Fitting a Minibinder to a PaaI Family Thioesterase

A binder must displace water from the surface it covers, which is generally rewarding over nonpolar groups but costly over polar ones unless they find new partners. The site considered here, on a PaaI family thioesterase from Burkholderiaceae, mixes both: leucines, prolines and aromatic rings lie among glutamines, hydroxyl groups and arginines. The problem is to match this surface with the side chains of a 64-residue minibinder. Every structure below, and every gain, loss or lack of change in binding, is computed rather than measured.

The target sequence is: MDIRMTAERLAQQGWRRHAPKGFTGLIGPLWSRTEQGILAFGLIAGEDHLNPAGLVHGGMLATLLDQVISTASWQAVGRLPCVTIQLDAQFLSAVKAGAFVEARAEVVKKTREIVFARGELTVSMTIVATGNAVLKILQAVSSH

The starting binder sequence is: DLEFIKEFFEKMAEKYGLDPDLVKFLQEWIEYYLEYTDVSEEEAKKYARELIKKFFGVEIEENE

The two are predicted to dock like this:
Amino acid sequence: MDIRMTAERLAQQGWRRHAPKGFTGLIGPLWSRTEQGILAFGLIAGEDHLNPAGLVHGGMLATLLDQVISTASWQAVGRLPCVTIQLDAQFLSAVKAGAFVEARAEVVKKTREIVFARGELTVSMTIVATGNAVLKILQAVSSH
Amino acid sequence: DLEFIKEFFEKMAEKYGLDPDLVKFLQEWIEYYLEYTDVSEEEAKKYARELIKKFFGVEIEENE
Repeated sequence: MDIRMTAERLAQQGWRRHAPKGFTGLIGPLWSRTEQGILAFGLIAGEDHLNPAGLVHGGMLATLLDQVISTASWQAVGRLPCVTIQLDAQFLSAVKAGAFVEARAEVVKKTREIVFARGELTVSMTIVATGNAVLKILQAVSSH
Repeated sequence: DLEFIKEFFEKMAEKYGLDPDLVKFLQEWIEYYLEYTDVSEEEAKKYARELIKKFFGVEIEENE
């Protein structure tokens, strides 16, 4: 199934394009869409994402999983910074250049200091990767 | 576009004696995530105030 998607089609579907700074910017343009108050992300797989076999590198998919899980955790904890302590990823299907990889996550449980979250990546509604994560909620040490 | 956030964090760091390295870290974190939301400047200031209150445990005047 051909899963290529143009920027015009993405915009018509409510996706917004971002060119973030830093490491995320090295991965390339990131797309976002608010779905019932929760941010979803997307990325158009390109030639720079491929491993030597010509398939999208698992490291890029893991980066996208971390992005969406971190954002969902941040939203769930009142927009406090969260840092990933552990990310487990399962790569379930190969992804080719031209695919629009969609990322969504949910918080499974949170405590005062810890978030347990899961995420998944889809291409044309087919799950291509899943992730589970533990994150630390950051706060400054009170009162120096 | 988010320069008002930088100015706000700098002012709050000075007023409440916050660790400037932690303030810069929090500022950069918030600016990063706010790029993915379509919030007004007023909404962004509200978020910044609430996050400083929660992150540093300080009481902030509502008009600052």

The binder meets the target through its second helix, which presents F25, L26, W29, Y32, Y33 and Y36, and its third, which presents Y47, L51, K54, F55 and F56. Each mutant is made from, and compared with, the best binder so far, called the template.

With D19N and Y33G, predicted affinity for the target decreases relative to the starting template. Binder D19 lies in a loop with no lasting target contact, whereas Y33 rests against target T71 and W74. Glycine removes that ring and tends to destabilize helices, making it the likelier cause. However, the mutations are not tested apart, and the mutant cannot be placed reliably on the target. Neither is kept.

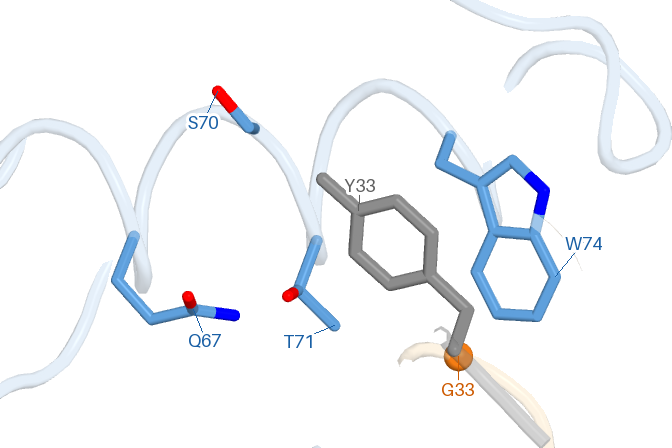
Y33G near target Q67, S70, T71 and W74, with the old side chain gray, the new one orange and target residues blue. Each close-up shows one of several predicted models, with close polar atoms joined by dashes; the text goes by what most predictions agree on, which may be fewer bonds.

The computed effect of F25M and Y36S on binding is detrimental. In the template, F25 covers target P81 and L138, and Y36 lies against target H18, L30 and F41. The mutant has no dependable bound structure, so the loss of aromatic surface at both ends of the contact is only a plausible explanation. The template stands.

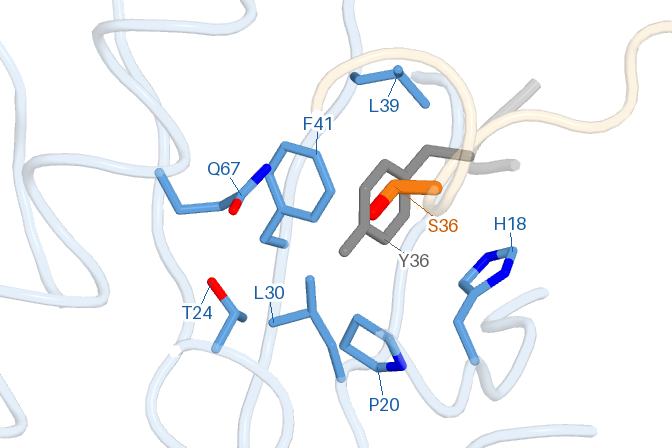
Y36S near target H18, L30, L39 and F41.

After L51Q and K54R, modelled binding deteriorates. Both original side chains reach from the third helix to target L80. Glutamine brings a polar amide toward that leucine and arginine a broader charged group, but the mutant's position is too uncertain to show what either does. Both are discarded.

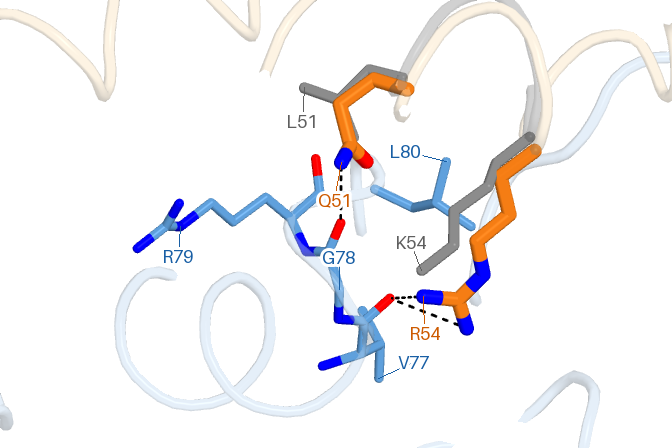
L51Q and K54R beside target V77, G78, R79 and L80.

Y36F is predicted to improve binding greatly. The mutation removes only a hydroxyl group. The ring keeps target H18, L30 and F41 and adds P20 and L39, while its backbone forms a hydrogen bond to target S32. Nearby, binder Y32 reaches target P20, binder L34 meets target W74, and the backbone of binder T37 bonds to target R16. This largely nonpolar patch presumably accepts the ring more readily when no hydroxyl has to shed its water. The mutant becomes the template.

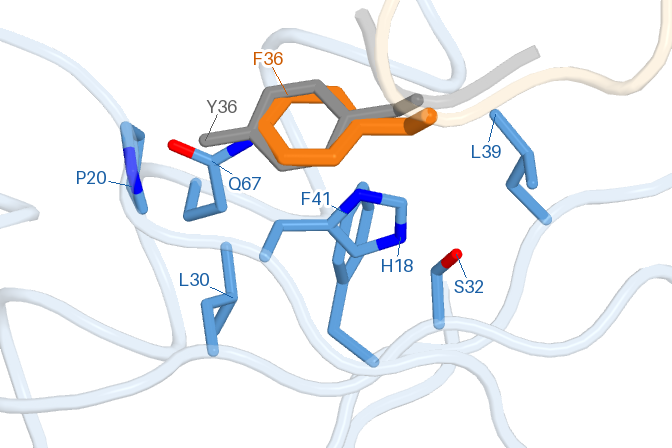
Y36F among target H18, P20, L30, S32, L39 and F41.

I30L and K54R, when placed in the template, leave predicted binding about where it was. Binder residue 30, in the second helix, only grazes target W74 as either isomer. Like the lysine, R54 lies against target L80, and it adds a hydrogen bond to the backbone of target V77. Binder W29 gains target V83, but binder F36 loses target L39. These changes may be minor or may cancel, and neither mutation is retained.

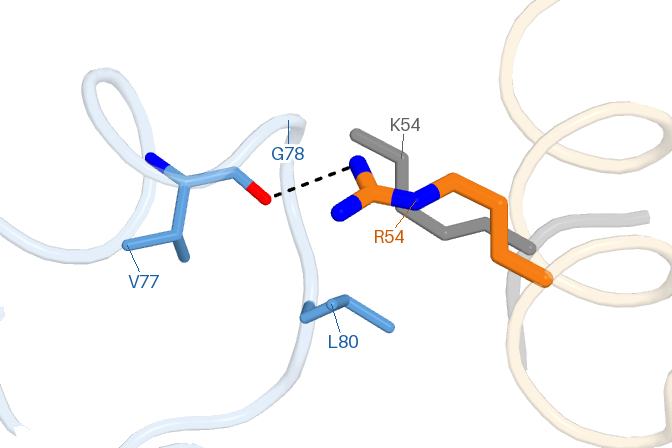
K54R beside target V77, G78 and L80.

Following T37E, computed affinity is maintained. In the loop after the second helix, T37 bonds through its backbone to target R16. Glutamate instead contacts target W74, hydrogen bonds to Q75 and forms a salt bridge with R79. Meanwhile binder D38 loses its salt bridge with target R16, so the mutant appears to trade one polar network for another. The template keeps threonine.

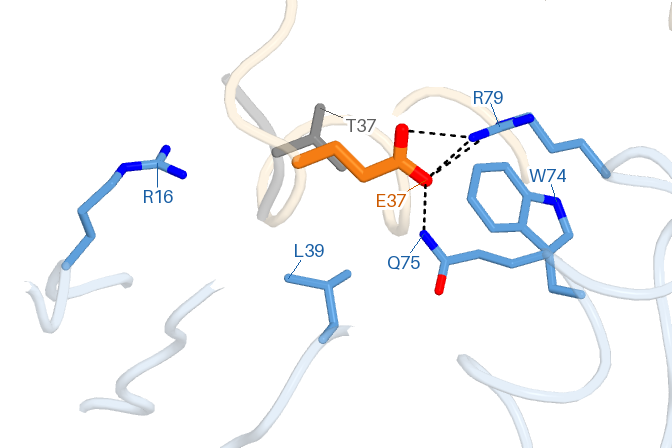
T37E with target R16, L39, W74, Q75 and R79.

The effect of Y33W with K54R is predicted to be detrimental. Tryptophan keeps the tyrosine's contacts with target S70, T71 and W74 and extends to Q67, while residue 54 stays on target L80. Binder W29 and E35 gain contacts, but binder L26, F36 and T37 lose theirs with target P81, L39 and R16, respectively. Since K54R was tolerated alongside I30L, the larger ring may be disturbing how the helix sits. The pair is set aside.

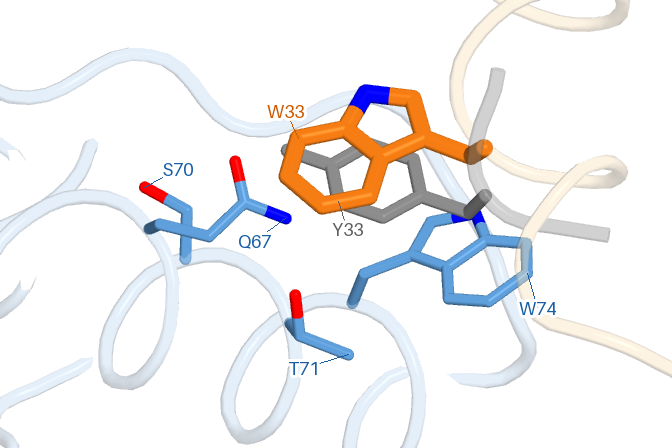
Y33W against target Q67, S70, T71 and W74.

After Y32F and F36Y, modelled binding deteriorates sharply. Together they move a hydroxyl from one ring of the second helix to another. Binder residue 32 loses its hydrogen bonds to target T24 and Q67 and its contact with P20, though it still touches Q67. Binder residue 36 loses target P20 and the backbone bond to target S32, and binder F25 and L26 both leave target P81. A polar group has probably been taken from where it has partners and put where it is a burden. The template is unchanged.

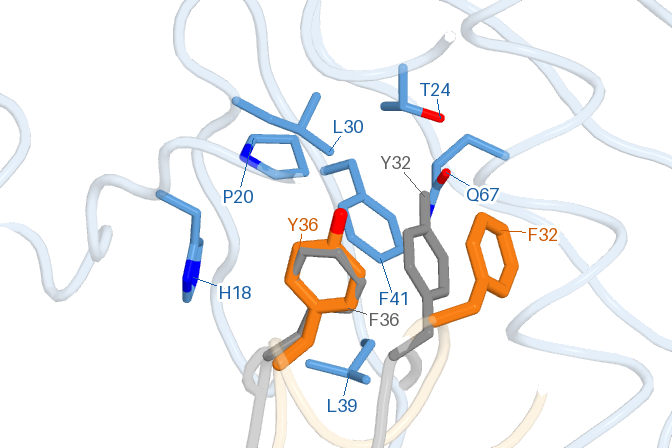
Y32F and F36Y with target H18, P20, T24, L30, F41 and Q67.

W29Q with I30L is expected to improve binding. Binder W29 contacts target P81 and C82, whereas glutamine keeps only P81, and binder residue 30 still just brushes target W74. The contacts do not explain the gain. Leucine generally suits a helix better than isoleucine, and a smaller residue 29 might relieve crowding, but neither mutation is tested alone. Both enter the template.

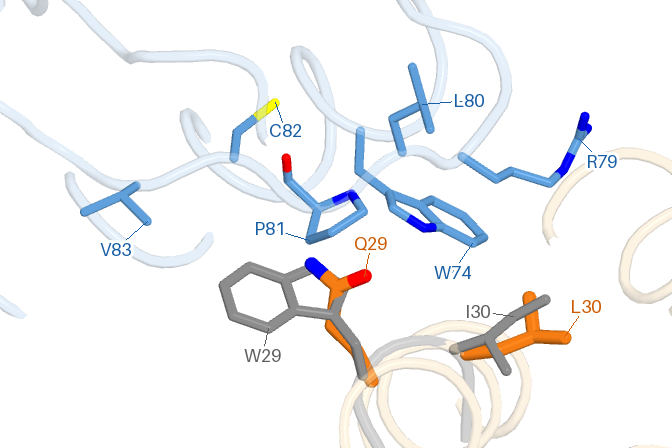
W29Q and I30L near target W74, P81, C82 and V83.

L34W and K54S, introduced into this template, shift predicted binding unfavorably. Here binder L34, in the second helix, only skims target W74, and tryptophan finds no stable contact. Binder K54 lightly touches target V77, G78, L80 and Q139, of which serine retains L80 and Q139. Such faint contacts explain little, although both replacements are poorer helix formers. Neither is carried forward.

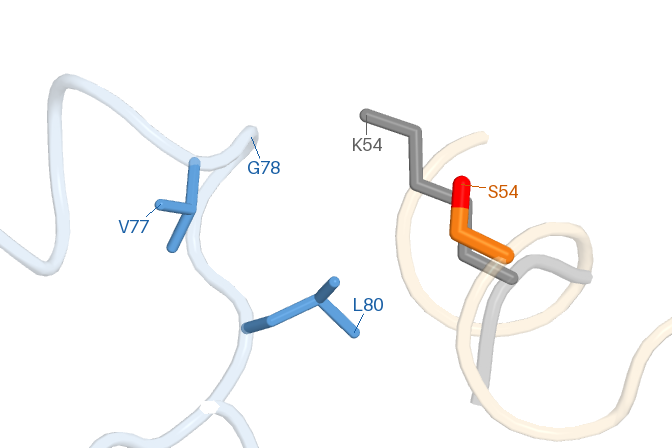
K54S beside target V77, G78 and L80.

With L30A and Y33W in the binder, computed affinity decreases. Alanine gives up the slight contact with target W74, and tryptophan covers target S70, T71 and W74 just as tyrosine does. Binder E35 and T37 gain contacts, but binder L26 leaves target P81, and binder L51 and F55 leave target L80. Both mutants containing W33 thus lose packing elsewhere, which suggests, without isolating the cause, that this ring is too bulky. The template is retained.

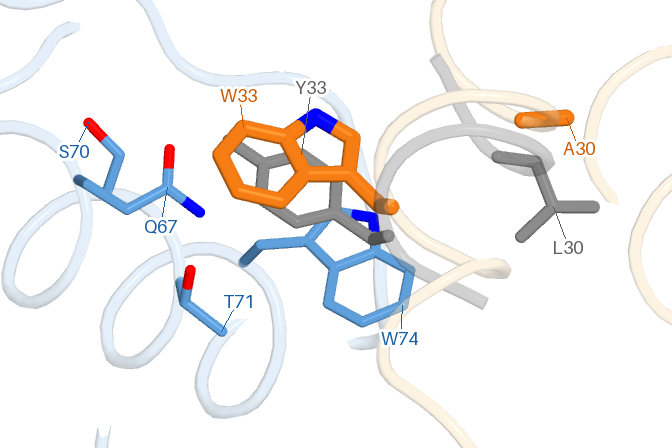
L30A and Y33W near target Q67, S70, T71 and W74.

The predicted effect of T37E with K54Y is favorable. E37 again exchanges the backbone bond to target R16 for contacts with W74, Q75 and R79. Where the lysine made only glancing contact, Y54 lies against target L80, Q139 and A140 and hydrogen bonds to Q139. In return, target A140 loses its backbone hydrogen bond with binder F55 and its contact with binder F56. T37E alone was neutral, which points toward the tyrosine, but that was in an earlier template and the two may cooperate. Both are adopted.

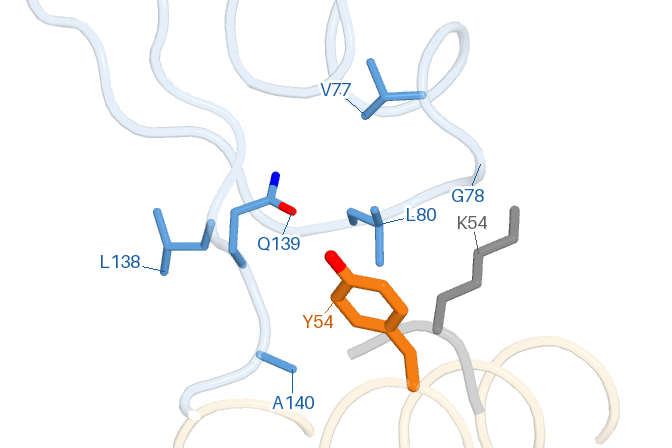
K54Y with target L80, L138, Q139 and A140.

After F25H and L34M, computed binding weakens. Methionine preserves the contact that L34 makes with target W74 in this template. Histidine, however, scarcely reaches target P81 and L138, which phenylalanine covers. A smaller, more polar ring is probably a poor partner for these hydrocarbon side chains, although a contribution from methionine cannot be excluded. Neither mutation is kept.

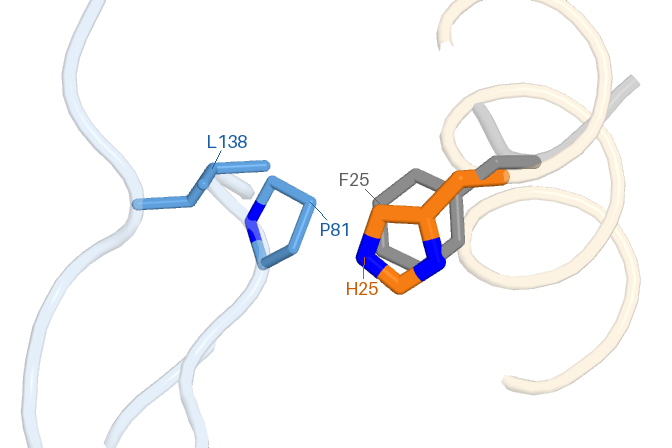
F25H beside target P81 and L138.

F36Y by itself is predicted to impair binding. Tyrosine still contacts target H18, L30, L39 and F41 and adds S32, but the backbone bond that F36 now makes to target R16 disappears. Binder Y32 also loses target P20, while binder E35 gains a hydrogen bond to target H18. This exchange has now been made alone in both directions, and each result supports the inference that the patch disfavors a hydroxyl. F36 stays.

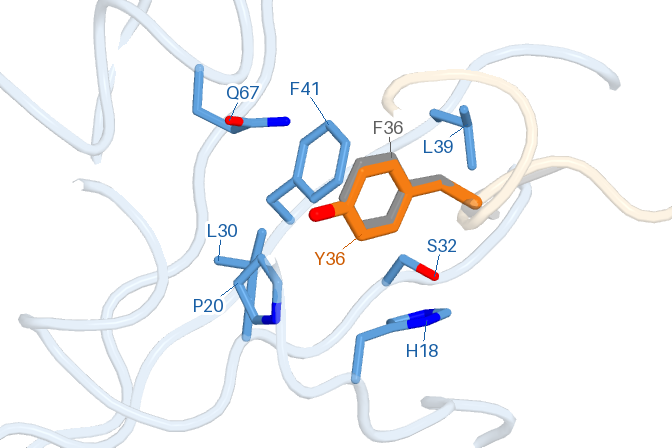
F36Y among target H18, P20, L30, S32, L39 and F41.

Y33Q, placed in the template, shifts modelled binding unfavorably. Glutamine keeps target W74 but leaves S70 and T71 for R79, bonding to its backbone. Binder Y32 and F36 each find a new contact, yet binder L34 and E37 lose target W74, and F36 loses target L39. The new hydrogen bond apparently cannot replace a flat ring laid against the target helix, so Y33 remains.

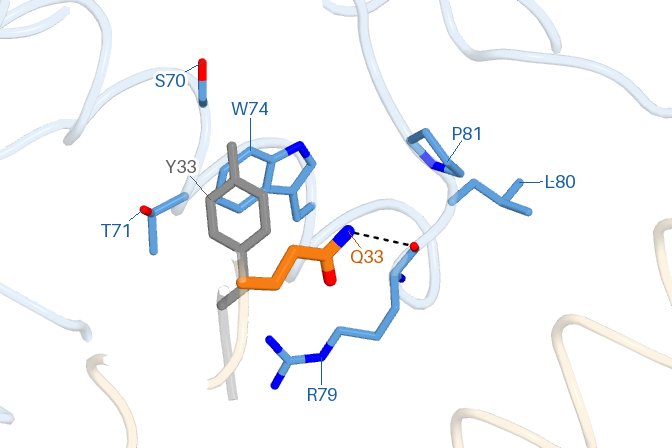
Y33Q with target S70, T71, W74 and R79.

Following F55D, predicted affinity falls below that of the template. From the third helix, F55 spans target L80, P81, L138, Q139 and A140. Aspartate keeps only A140, hydrogen bonding to its backbone, and that target residue gains binder L22 while losing binder Y54. A short, charged side chain presumably cannot bridge the nonpolar parts of these two loops. The mutation is dropped.

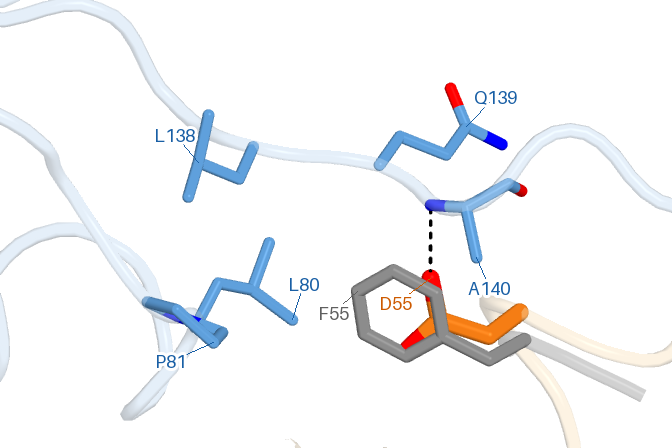
F55D among target L80, P81, L138, Q139 and A140.

The computed effect of E3D is neutral. This position lies in the binder's first helix, and neither acid makes a persistent contact with the target. Shortening the side chain while preserving its charge probably goes unnoticed at the interface, and the template keeps E3.

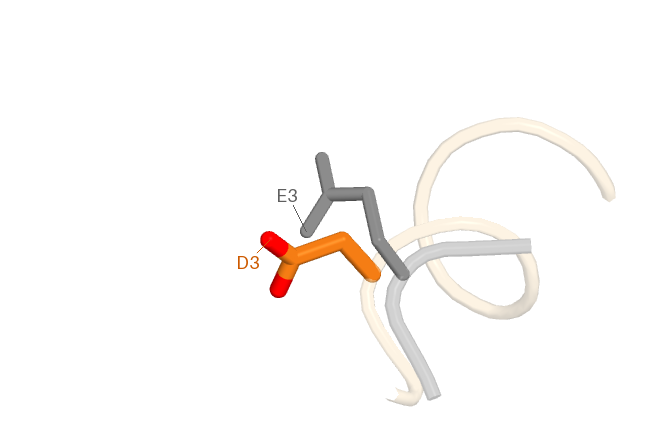
E3D, with no target residue close enough to be drawn.

The best design overall carries W29Q, I30L, Y36F, T37E and K54Y. It is predicted to bind far better than the starting binder, and its interface is modelled with confidence.

Its sequence is: DLEFIKEFFEKMAEKYGLDPDLVKFLQEQLEYYLEFEDVSEEEAKKYARELIKYFFGVEIEENE

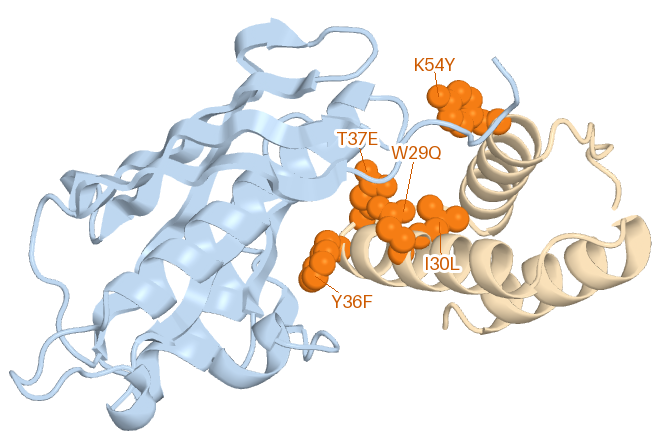
The final complex, with the target pale blue, the binder pale orange and side chains that differ from the start as orange spheres.

The predictions favor an interface carried by aromatic side chains, each matched to the polarity of its surroundings. The clearest preference is for phenylalanine at binder position 36, against target H18, L30, L39 and F41. Tyrosine appears to suit position 32, where it hydrogen bonds to target T24 and Q67, and position 33, where it covers target S70, T71 and W74. Phenylalanine at 55, and probably at 25, suits the nonpolar loop surface around target P81 and L138.

Around these positions, the favored design keeps L51 against target L80, pairs Q29 with binder L30, and combines E37, facing target Q75 and R79, with Y54, facing target L80 and Q139. The last two gains are supported only as pairs. The predictions argue against a hydroxyl at 36, glutamine at 33 and aspartate at 55, and less directly against glycine or tryptophan at 33, histidine at 25 and removal of the hydroxyl at 32. On this surface, a new hydrogen bond is not expected to repay the loss of a well-seated aromatic ring.